# Minibinder variants against a MarR family regulator

The target was a MarR family EPS-associated transcriptional regulator from Betaproteobacteria.

Target sequence: MTSRQAKLQEDTYYRVMRLLEENPDLTQRELAQKLGVSVGGLNYCLKALTEKGLVKMQNFANSKNKFGYVYVLTPRGIAEKARLTSNFLKRKMEEYEALKAEIETLKLETLKTTPASTVKMQENNPGQL

Starting binder sequence: GFMEIVREFIELLKSSKNKKLQYIAEQMERFFFEEDNDDESEKELIEYAIGFAIYALIVSGGELEEEIEELLERLEELLQ

The predicted pose of the binder on its target:
Amino acid sequence: MTSRQAKLQEDTYYRVMRLLEENPDLTQRELAQKLGVSVGGLNYCLKALTEKGLVKMQNFANSKNKFGYVYVLTPRGIAEKARLTSNFLKRKMEEYEALKAEIETLKLETLKTTPASTVKMQENNPGQL
Amino acid sequence: GFMEIVREFIELLKSSKNKKLQYIAEQMERFFFEEDNDDESEKELIEYAIGFAIYALIVSGGELEEEIEELLERLEELLQ
Repeated sequence: MTSRQAKLQEDTYYRVMRLLEENPDLTQRELAQKLGVSVGGLNYCLKALTEKGLVKMQNFANSKNKFGYVYVLTPRGIAEKARLTSNFLKRKMEEYEALKAEIETLKLETLKTTPASTVKMQENNPGQL
Repeated sequence: GFMEIVREFIELLKSSKNKKLQYIAEQMERFFFEEDNDDESEKELIEYAIGFAIYALIVSGGELEEEIEELLERLEELLQ
């Protein structure tokens, strides 16, 4: 597994663990929808997290779905989520800065609807056909 | 030492009325003192504690921010 693939998998695990902690009553379908992934992909991820001891299935007694199972974080799962927080935040800040830079470039291109740059190209190439 | 910083952190968070900070304190206590961590290096345990400190800052709403940041700095010094 490449370093980039490992970071992407780590971010996926972090996002799953964060949603489980924030939304303890979500079904697997609702969780997959919030993550923008297939239910099958989510189930594979939940199985991997369970095998690592980071989550567990727990019987469901006090939700709108009176009988069933939910996934909850174990104490080690909470610790692992906490440990990954700075890495995840750093990567998301890098994504934010990249997106911000792209938006600023597009804004400058829109402002260049004034003739300064376009007129220079047109003036520099009069009768070029 | 490291574990003294962890104990200080847990006691600080337990002092808060914020249920999210109390929750973090409970999870820290379970992880550091109730779980078997013999397979974890001291560096890994410090990284977990740093993670908990950042998590506490995110949910604190500004509560205990200076105290949490002080503990975070002390933890980060241990990694240097």

All structures and binding outcomes here were computed, not measured in experiments.

## 1. Y23->V/E35->V/G51->D

The outcome of Y23->V/E35->V/G51->D was a large predicted loss of binding relative to the starting design, which remained the current lead. Binder Y23, in helix 2, had hydrogen-bonded to target E21, loop residue E35 had rested against target P75, and G51, in helix 3, had grazed target A82 and R83. The variant could not be placed reliably on the target. Valine cannot make the tyrosine's hydrogen bond, and aspartate may have forced a charge into a tight space.

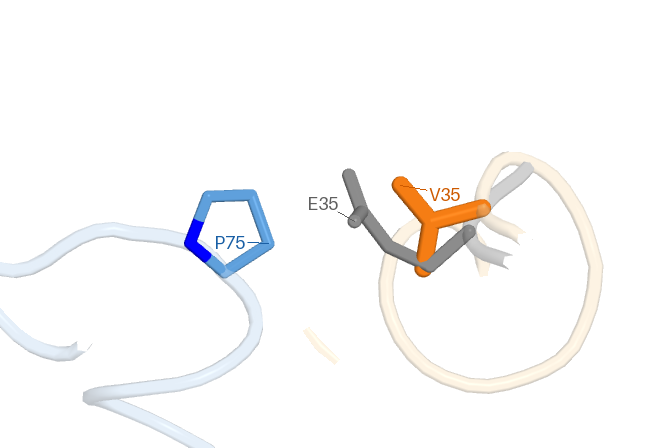
Binder E35->V near target P75, overlaid on the earlier pose, with the old side chain gray, the new one orange and the target blue. Dashes in these pictures mark polar contacts in a single prediction; the discussion ignores those that don't recur across predictions.

## 2. E47->L/F52->Y

For E47->L/F52->Y, predicted binding was far lower than for the current lead. In helix 3, binder E47 had lain against target R83, and F52 against target A79 and A82. No dependable binding arrangement emerged. Alanine side chains offer a tyrosine hydroxyl no partner, which may have mattered, as might removing an acid beside an arginine.

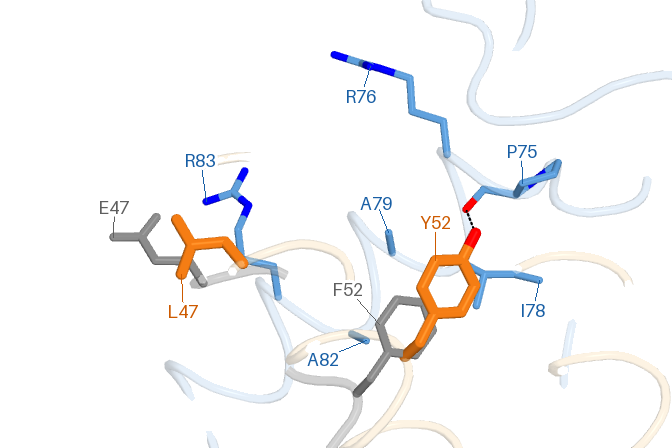
Binder F52->Y and E47->L, with target residues including A79, A82 and R83.

## 3. F31->I/G51->F/F52->M

The F31->I/G51->F/F52->M variant was predicted to bind much less tightly than the current lead, and its position on the target was uncertain. Binder F31 had covered target R76 and A79, with binder F52 meeting the same alanine. Both flat rings were removed, while a new one appeared where glycine had approached target A82 and R83. This plausibly left gaps in one place and crowding in another.

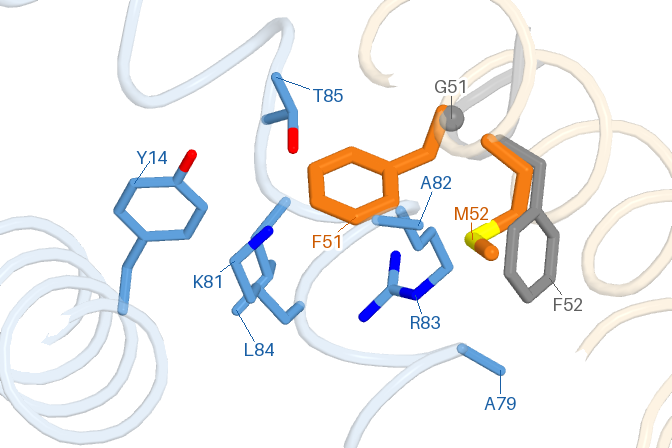
Binder G51->F and F52->M on the earlier pose, with target residues including A79, A82 and R83.

## 4. Q27->N/Y48->D/G51->A

It seemed that Q27->N/Y48->D/G51->A, when placed in the current lead, was strongly unfavorable to predicted binding. Binder Q27 had contacted target I78, while Y48 had spread over target A79, E80 and R83 and hydrogen-bonded to that glutamate. The variant had no trustworthy fit. Aspartate probably gave up the ring's coverage and brought like charges together, although the shorter residue 27 or the added methyl at 51 could also have contributed.

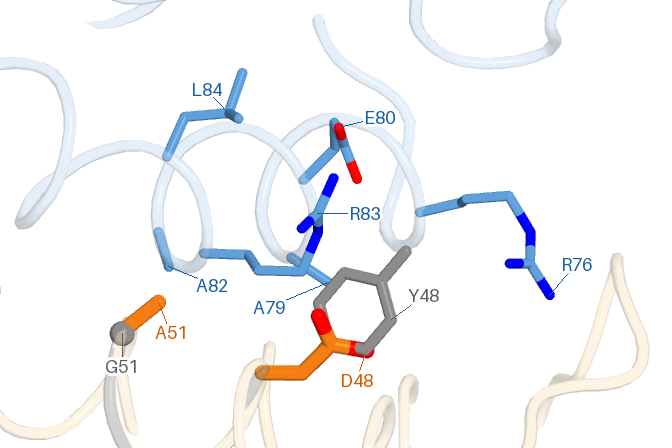
Binder Y48->D and G51->A on the earlier pose, with target residues including A79, E80, A82 and R83.

## 5. Y23->K/F31->Y

The Y23->K/F31->Y change badly hurt predicted binding and left the binder's placement unresolved. Lysine could in principle have paired with target E21, the hydrogen-bond partner of binder Y23, but it lacks a rigid aromatic face. At binder position 31, the added hydroxyl may have been hard to accommodate against target R76 and A79. The two effects could not be separated.

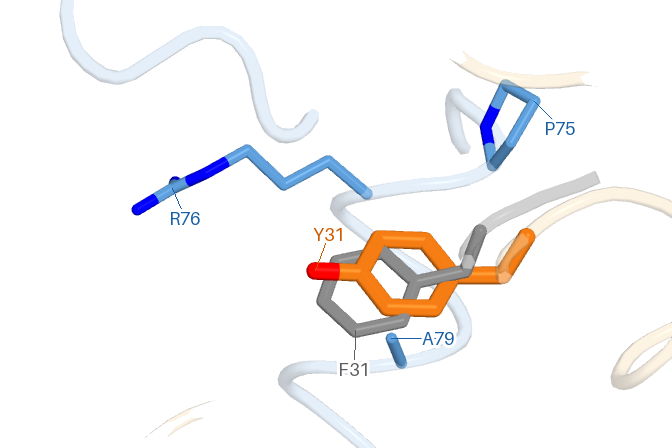
Binder F31->Y with target P75, R76 and A79.

## 6. R30->P/Y48->F

The outcome of R30->P/Y48->F was a large loss in computed binding. Binder R30 had leaned on target P75, whereas proline made no consistent contact. Binder F48 still met target A79 and E80, but lost the hydrogen bond and the contact with target R83. Proline lacks the backbone amide hydrogen that a helix relies on, so disruption of helix 2 was a likely explanation, though not an isolated one.

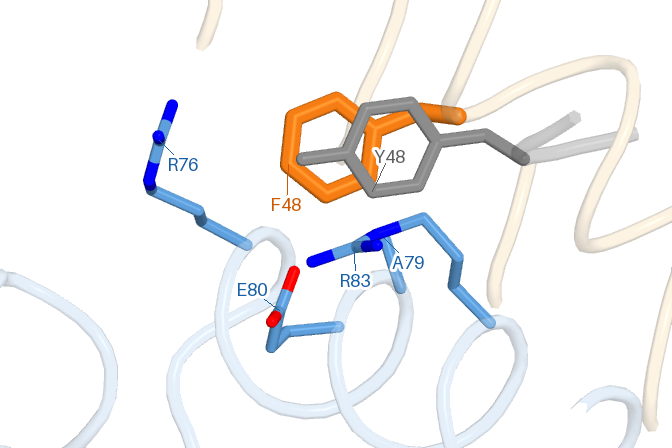
Binder Y48->F with target R76, A79, E80 and R83.

## 7. F31->W/E35->Y/F52->K

For F31->W/E35->Y/F52->K, modelled binding was much lower, with no reliable complex to inspect. Lysine put a charge where binder F52 had covered the nonpolar target residues A79 and A82, and burying it would probably be costly. The bulkier residues at binder positions 31 and 35 may also have crowded target P75 and R76.

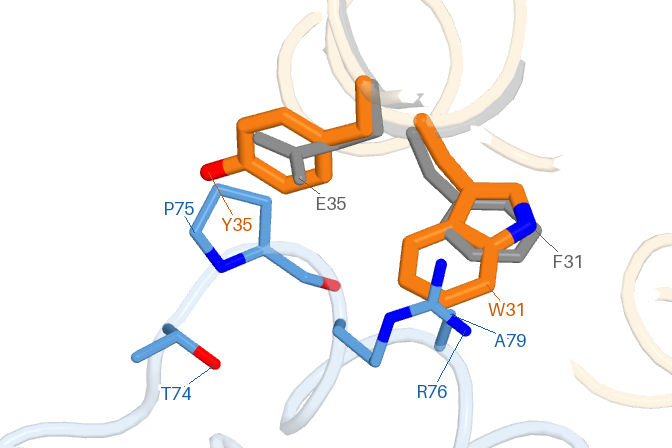
Binder F31->W and E35->Y on the earlier pose, with target T74, P75, R76 and A79.

## 8. E47->D/G51->W/Y55->N

The E47->D/G51->W/Y55->N variant was expected to bind far less tightly than the current lead and found no convincing orientation. Tryptophan probably could not fit where binder G51 had skimmed target A82 and R83. The other mutations shortened side chains that had reached the target: binder E47 had met target R83, and binder Y55 had hydrogen-bonded to target E21.

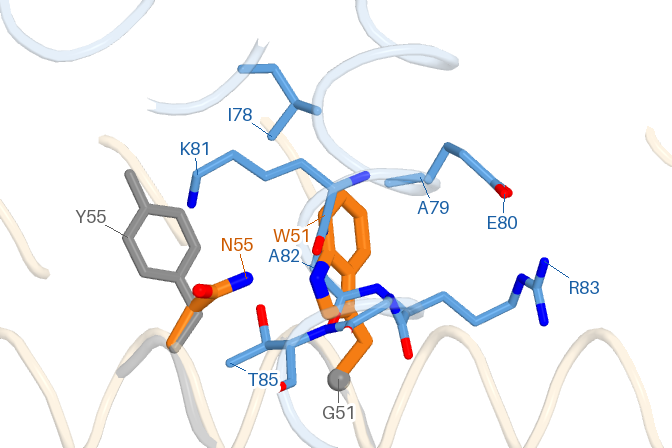
Binder G51->W and Y55->N on the earlier pose, with target residues I78 through T85.

## 9. F31->I/E47->Q/Y55->W

In the current lead, F31->I/E47->Q/Y55->W appeared highly unfavorable to predicted binding. The variant's contacts could not be established. Branched isoleucine may have covered target R76 and A79 less well than a ring, and glutamine removed a negative charge beside target R83. Tryptophan kept binder position 55 aromatic, but its different shape may not have preserved the hydrogen bond to target E21.

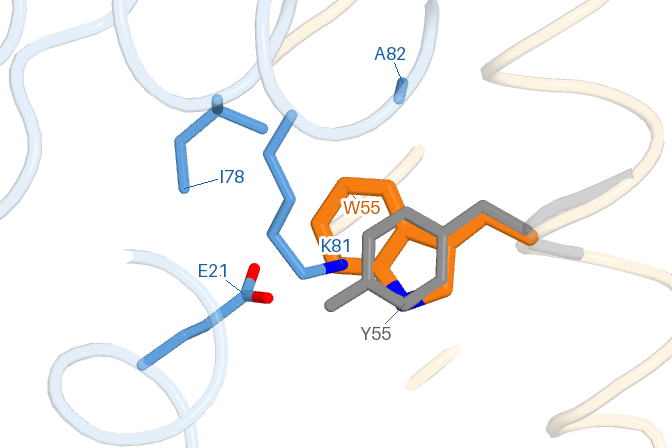
Binder Y55->W on the earlier pose, with target E21, I78, K81 and A82.

## 10. I54->F/I58->L

The I54->F/I58->L change helped predicted binding, and this variant became the current lead. In helix 3, binder F54 sat against target S86, as isoleucine had. Binder L58 kept a faint contact with target T85 and also brushed target Y14. These small differences did not clearly explain the gain. A broader ring may have fitted the surface better, and replacing beta-branched residues may have suited the helix.

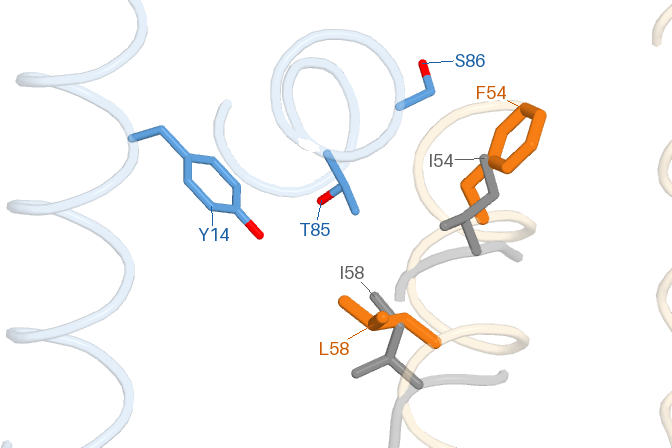
Binder I54->F and I58->L with target Y14, T85 and S86.

## 11. F9->L/E40->Y/E47->S

The outcome of F9->L/E40->Y/E47->S was a predicted gain in binding, and all three mutations were carried forward. Binder E40 had formed a salt bridge with target R76, and tyrosine instead lay against that arginine. The same arginine gained a salt bridge with binder D39 and a backbone hydrogen bond with binder D36, while binder F52 reached target I78.

The loop may thus have enclosed the arginine better, combining aromatic contact with charge pairing. However, binder position 9, in helix 1, had no steady contact before or after, and position 47 only grazed target R83 in both designs, so indirect effects from either remained possible.

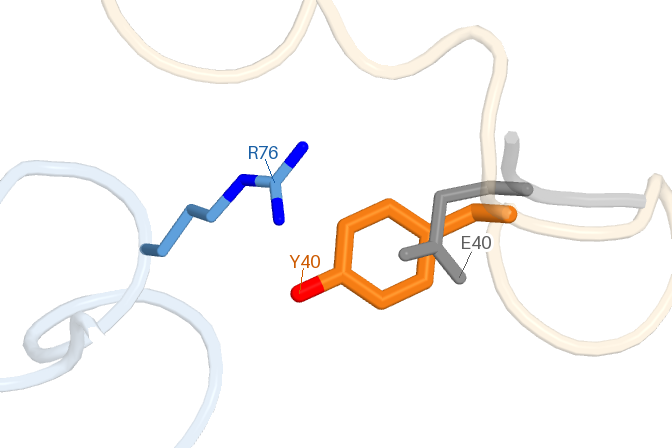
Binder E40->Y with target R76.

## 12. R30->V/S47->E/Y48->F

For R30->V/S47->E/Y48->F, predicted binding was about steady, and the current lead was kept. Binder V30 met target P75 more fully than arginine had, while position 47 still only skimmed target R83. Binder F48 retained target A79 and R83 but lost contact with target E80, including the hydrogen bond. That bond therefore seemed dispensable, although small gains and losses may have cancelled.

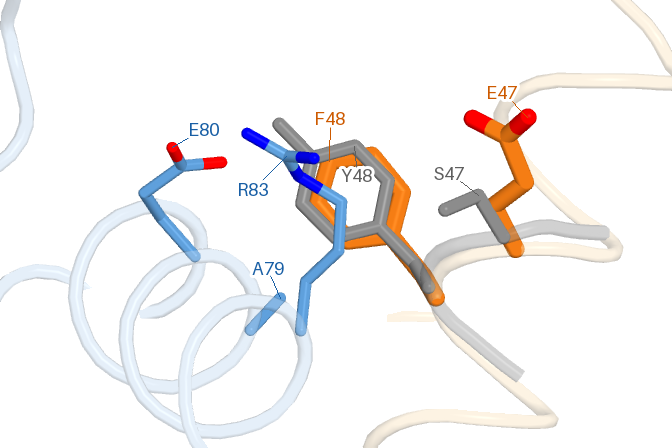
Binder Y48->F and S47->E with target A79, E80 and R83.

## 13. R30->K/F31->E/S47->R

The R30->K/F31->E/S47->R variant was modelled as binding much less tightly than the current lead, with no settled placement. Binder R30 and S47 had made only glancing contacts, whereas F31 had lain across target R76 and A79. Glutamate might have paired with that arginine, but probably could not replace the ring's nonpolar surface. Binder R47 may also have repelled target R83.

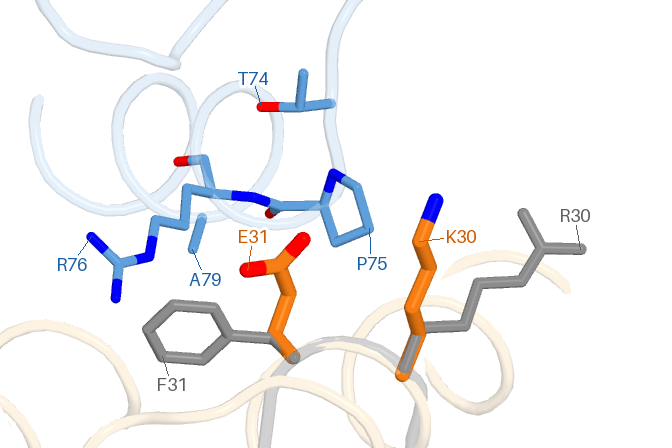
Binder F31->E and R30->K on the earlier pose, with target T74, P75, R76 and A79.

## 14. Q27->M/S47->D/L58->I

It seemed that Q27->M/S47->D/L58->I was very unfavorable to computed binding in the current lead. Binder M27 kept the contact with target I78, and D47 pressed more closely on target R83. Binder I58 settled against target L89 but lost a light touch on target T85, and binder F31 gained target P75. These contacts did not explain the loss. One possibility was that aspartate and beta-branched isoleucine made helix 3 less stable.

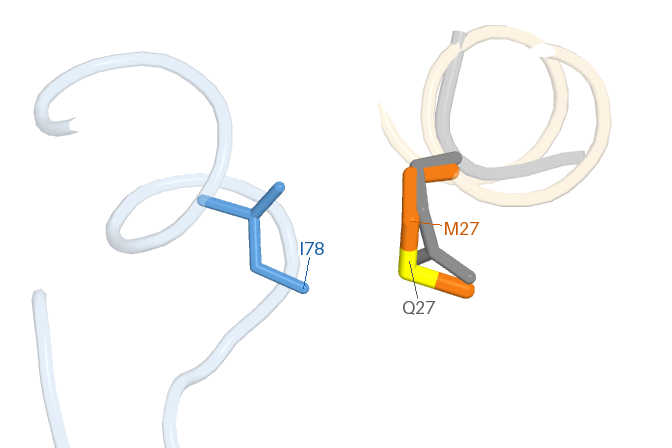
Binder Q27->M with target I78.

## 15. E35->W/G51->V/F54->S

The E35->W/G51->V/F54->S change sharply hurt predicted binding, and no credible complex emerged. In the current lead, binder F54 spanned target T85, S86 and L89, a patch that serine was probably too small to cover. Valine added bulk at the close approach to target A82 and R83, and tryptophan may have been too large beside target P75.

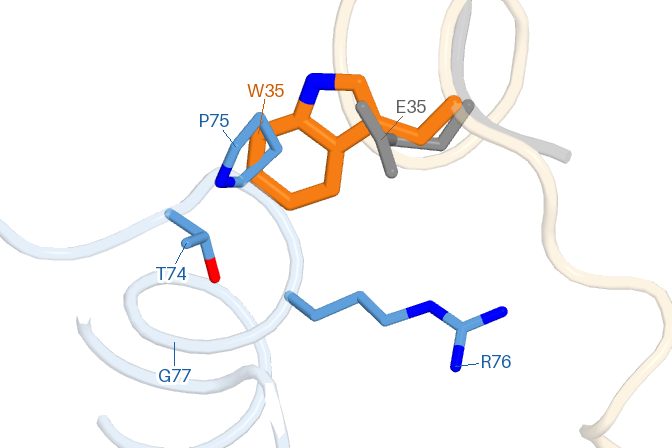
Binder E35->W on the earlier pose, with target T74, P75, R76 and G77.

## 16. E35->Y/D39->V/F52->I

The outcome of E35->Y/D39->V/F52->I was a steep predicted loss of binding, with the binder's orientation in doubt. Valine could not keep the salt bridge from binder D39 to target R76, and tyrosine removed another loop acid beside target P75. Isoleucine was nonpolar like binder F52, but may have lacked the reach to cover target I78, A79 and A82.

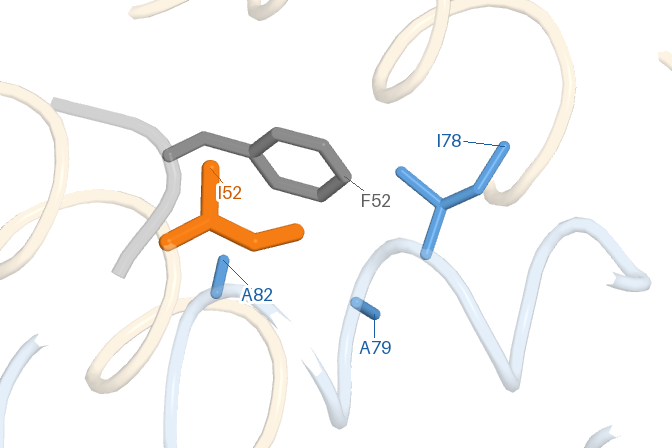
Binder F52->I with target I78, A79 and A82.

## 17. Y40->F/Y48->F/Y55->E

For Y40->F/Y48->F/Y55->E, predicted binding was higher, making this variant the current lead. Binder F40 stayed against target R76, and F48 still covered target A79, E80 and R83 without the hydrogen bond, suggesting that the rings mattered more than their hydroxyls. Binder S47 also made fuller contact with target R83.

Binder position 55 changed partners. Tyrosine had hydrogen-bonded to target E21, whereas glutamate lay along target K81, A82 and T85, forming a salt bridge with the lysine and a hydrogen bond with the threonine. This polar pairing was a plausible source of the gain, although the mutation was not tested alone.

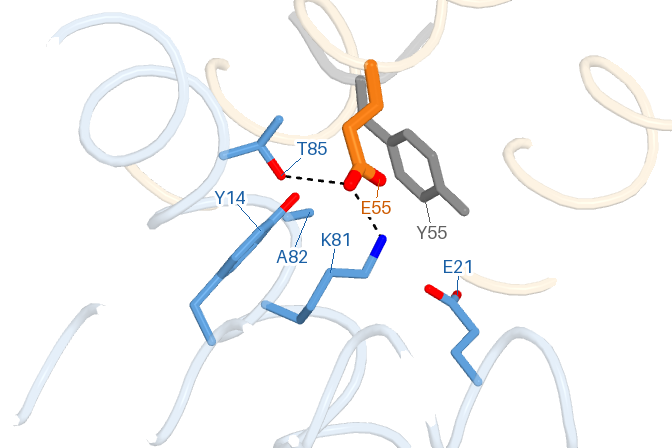
Binder Y55->E with target Y14, E21, K81, A82 and T85.

## 18. E35->T/F48->Q/F54->M

The E35->T/F48->Q/F54->M variant was predicted to bind far less tightly than the current lead and could not be positioned with confidence. Binder F48 had covered target A79, E80 and R83, and F54 had covered target T85, S86 and L89. Flexible glutamine and methionine probably reproduced those flat surfaces poorly, while threonine may have fallen short of target P75.

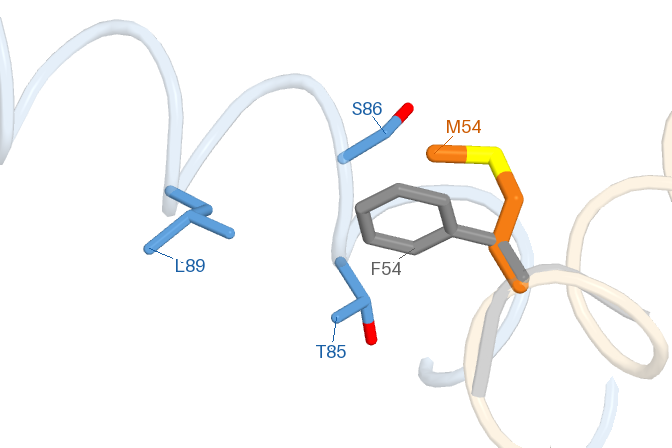
Binder F54->M on the earlier pose, with target T85, S86 and L89.

## Final design

Variant 17 was the best overall, with a confidently modelled interface and far better predicted binding than the start. Its accumulated mutations were F9->L/E40->F/E47->S/Y48->F/I54->F/Y55->E/I58->L.

Final binder sequence: GFMEIVRELIELLKSSKNKKLQYIAEQMERFFFEEDNDDFSEKELISFAIGFAFEALLVSGGELEEEIEELLERLEELLQ

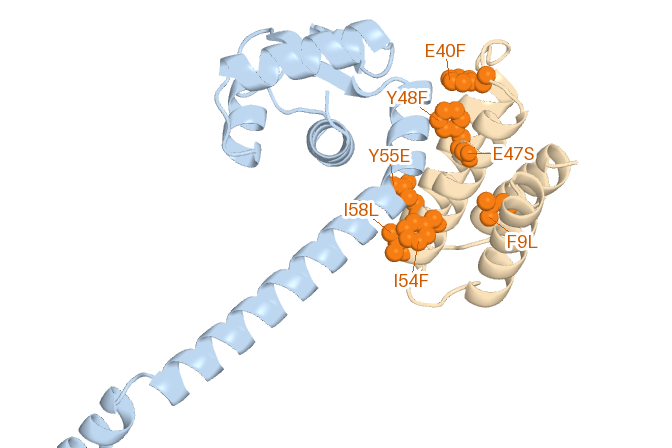
The final complex, with the target pale blue, the binder pale orange and side chains that differ from the start as orange spheres.

## What this target wants from a binder

The predictions favored aromatic coverage of the target's helical surface from P75 to L89. Binder F31, F48 and F52 surrounded target A79, while binder F54 extended over target T85, S86 and L89. Target R76 was best served by a ring at binder position 40, a salt bridge from binder D39 and a backbone hydrogen bond with binder D36.

Around these rings, the favored design paired binder E55 with target K81 and T85, and binder Y23 with target E21. It also kept binder Q27 against target I78, E35 against target P75 and a small serine at 47 beside target R83.

The predictions disfavored every variant that replaced binder F31, F52 or G51, removed the ring at 48 or 54, or put proline in helix 2. Replacements of binder Y23 or E35 also appeared only in much weaker predicted binders. Because mutations always came in groups, these patterns supported keeping the rings, the glycine and the polar partners without proving any one of them essential.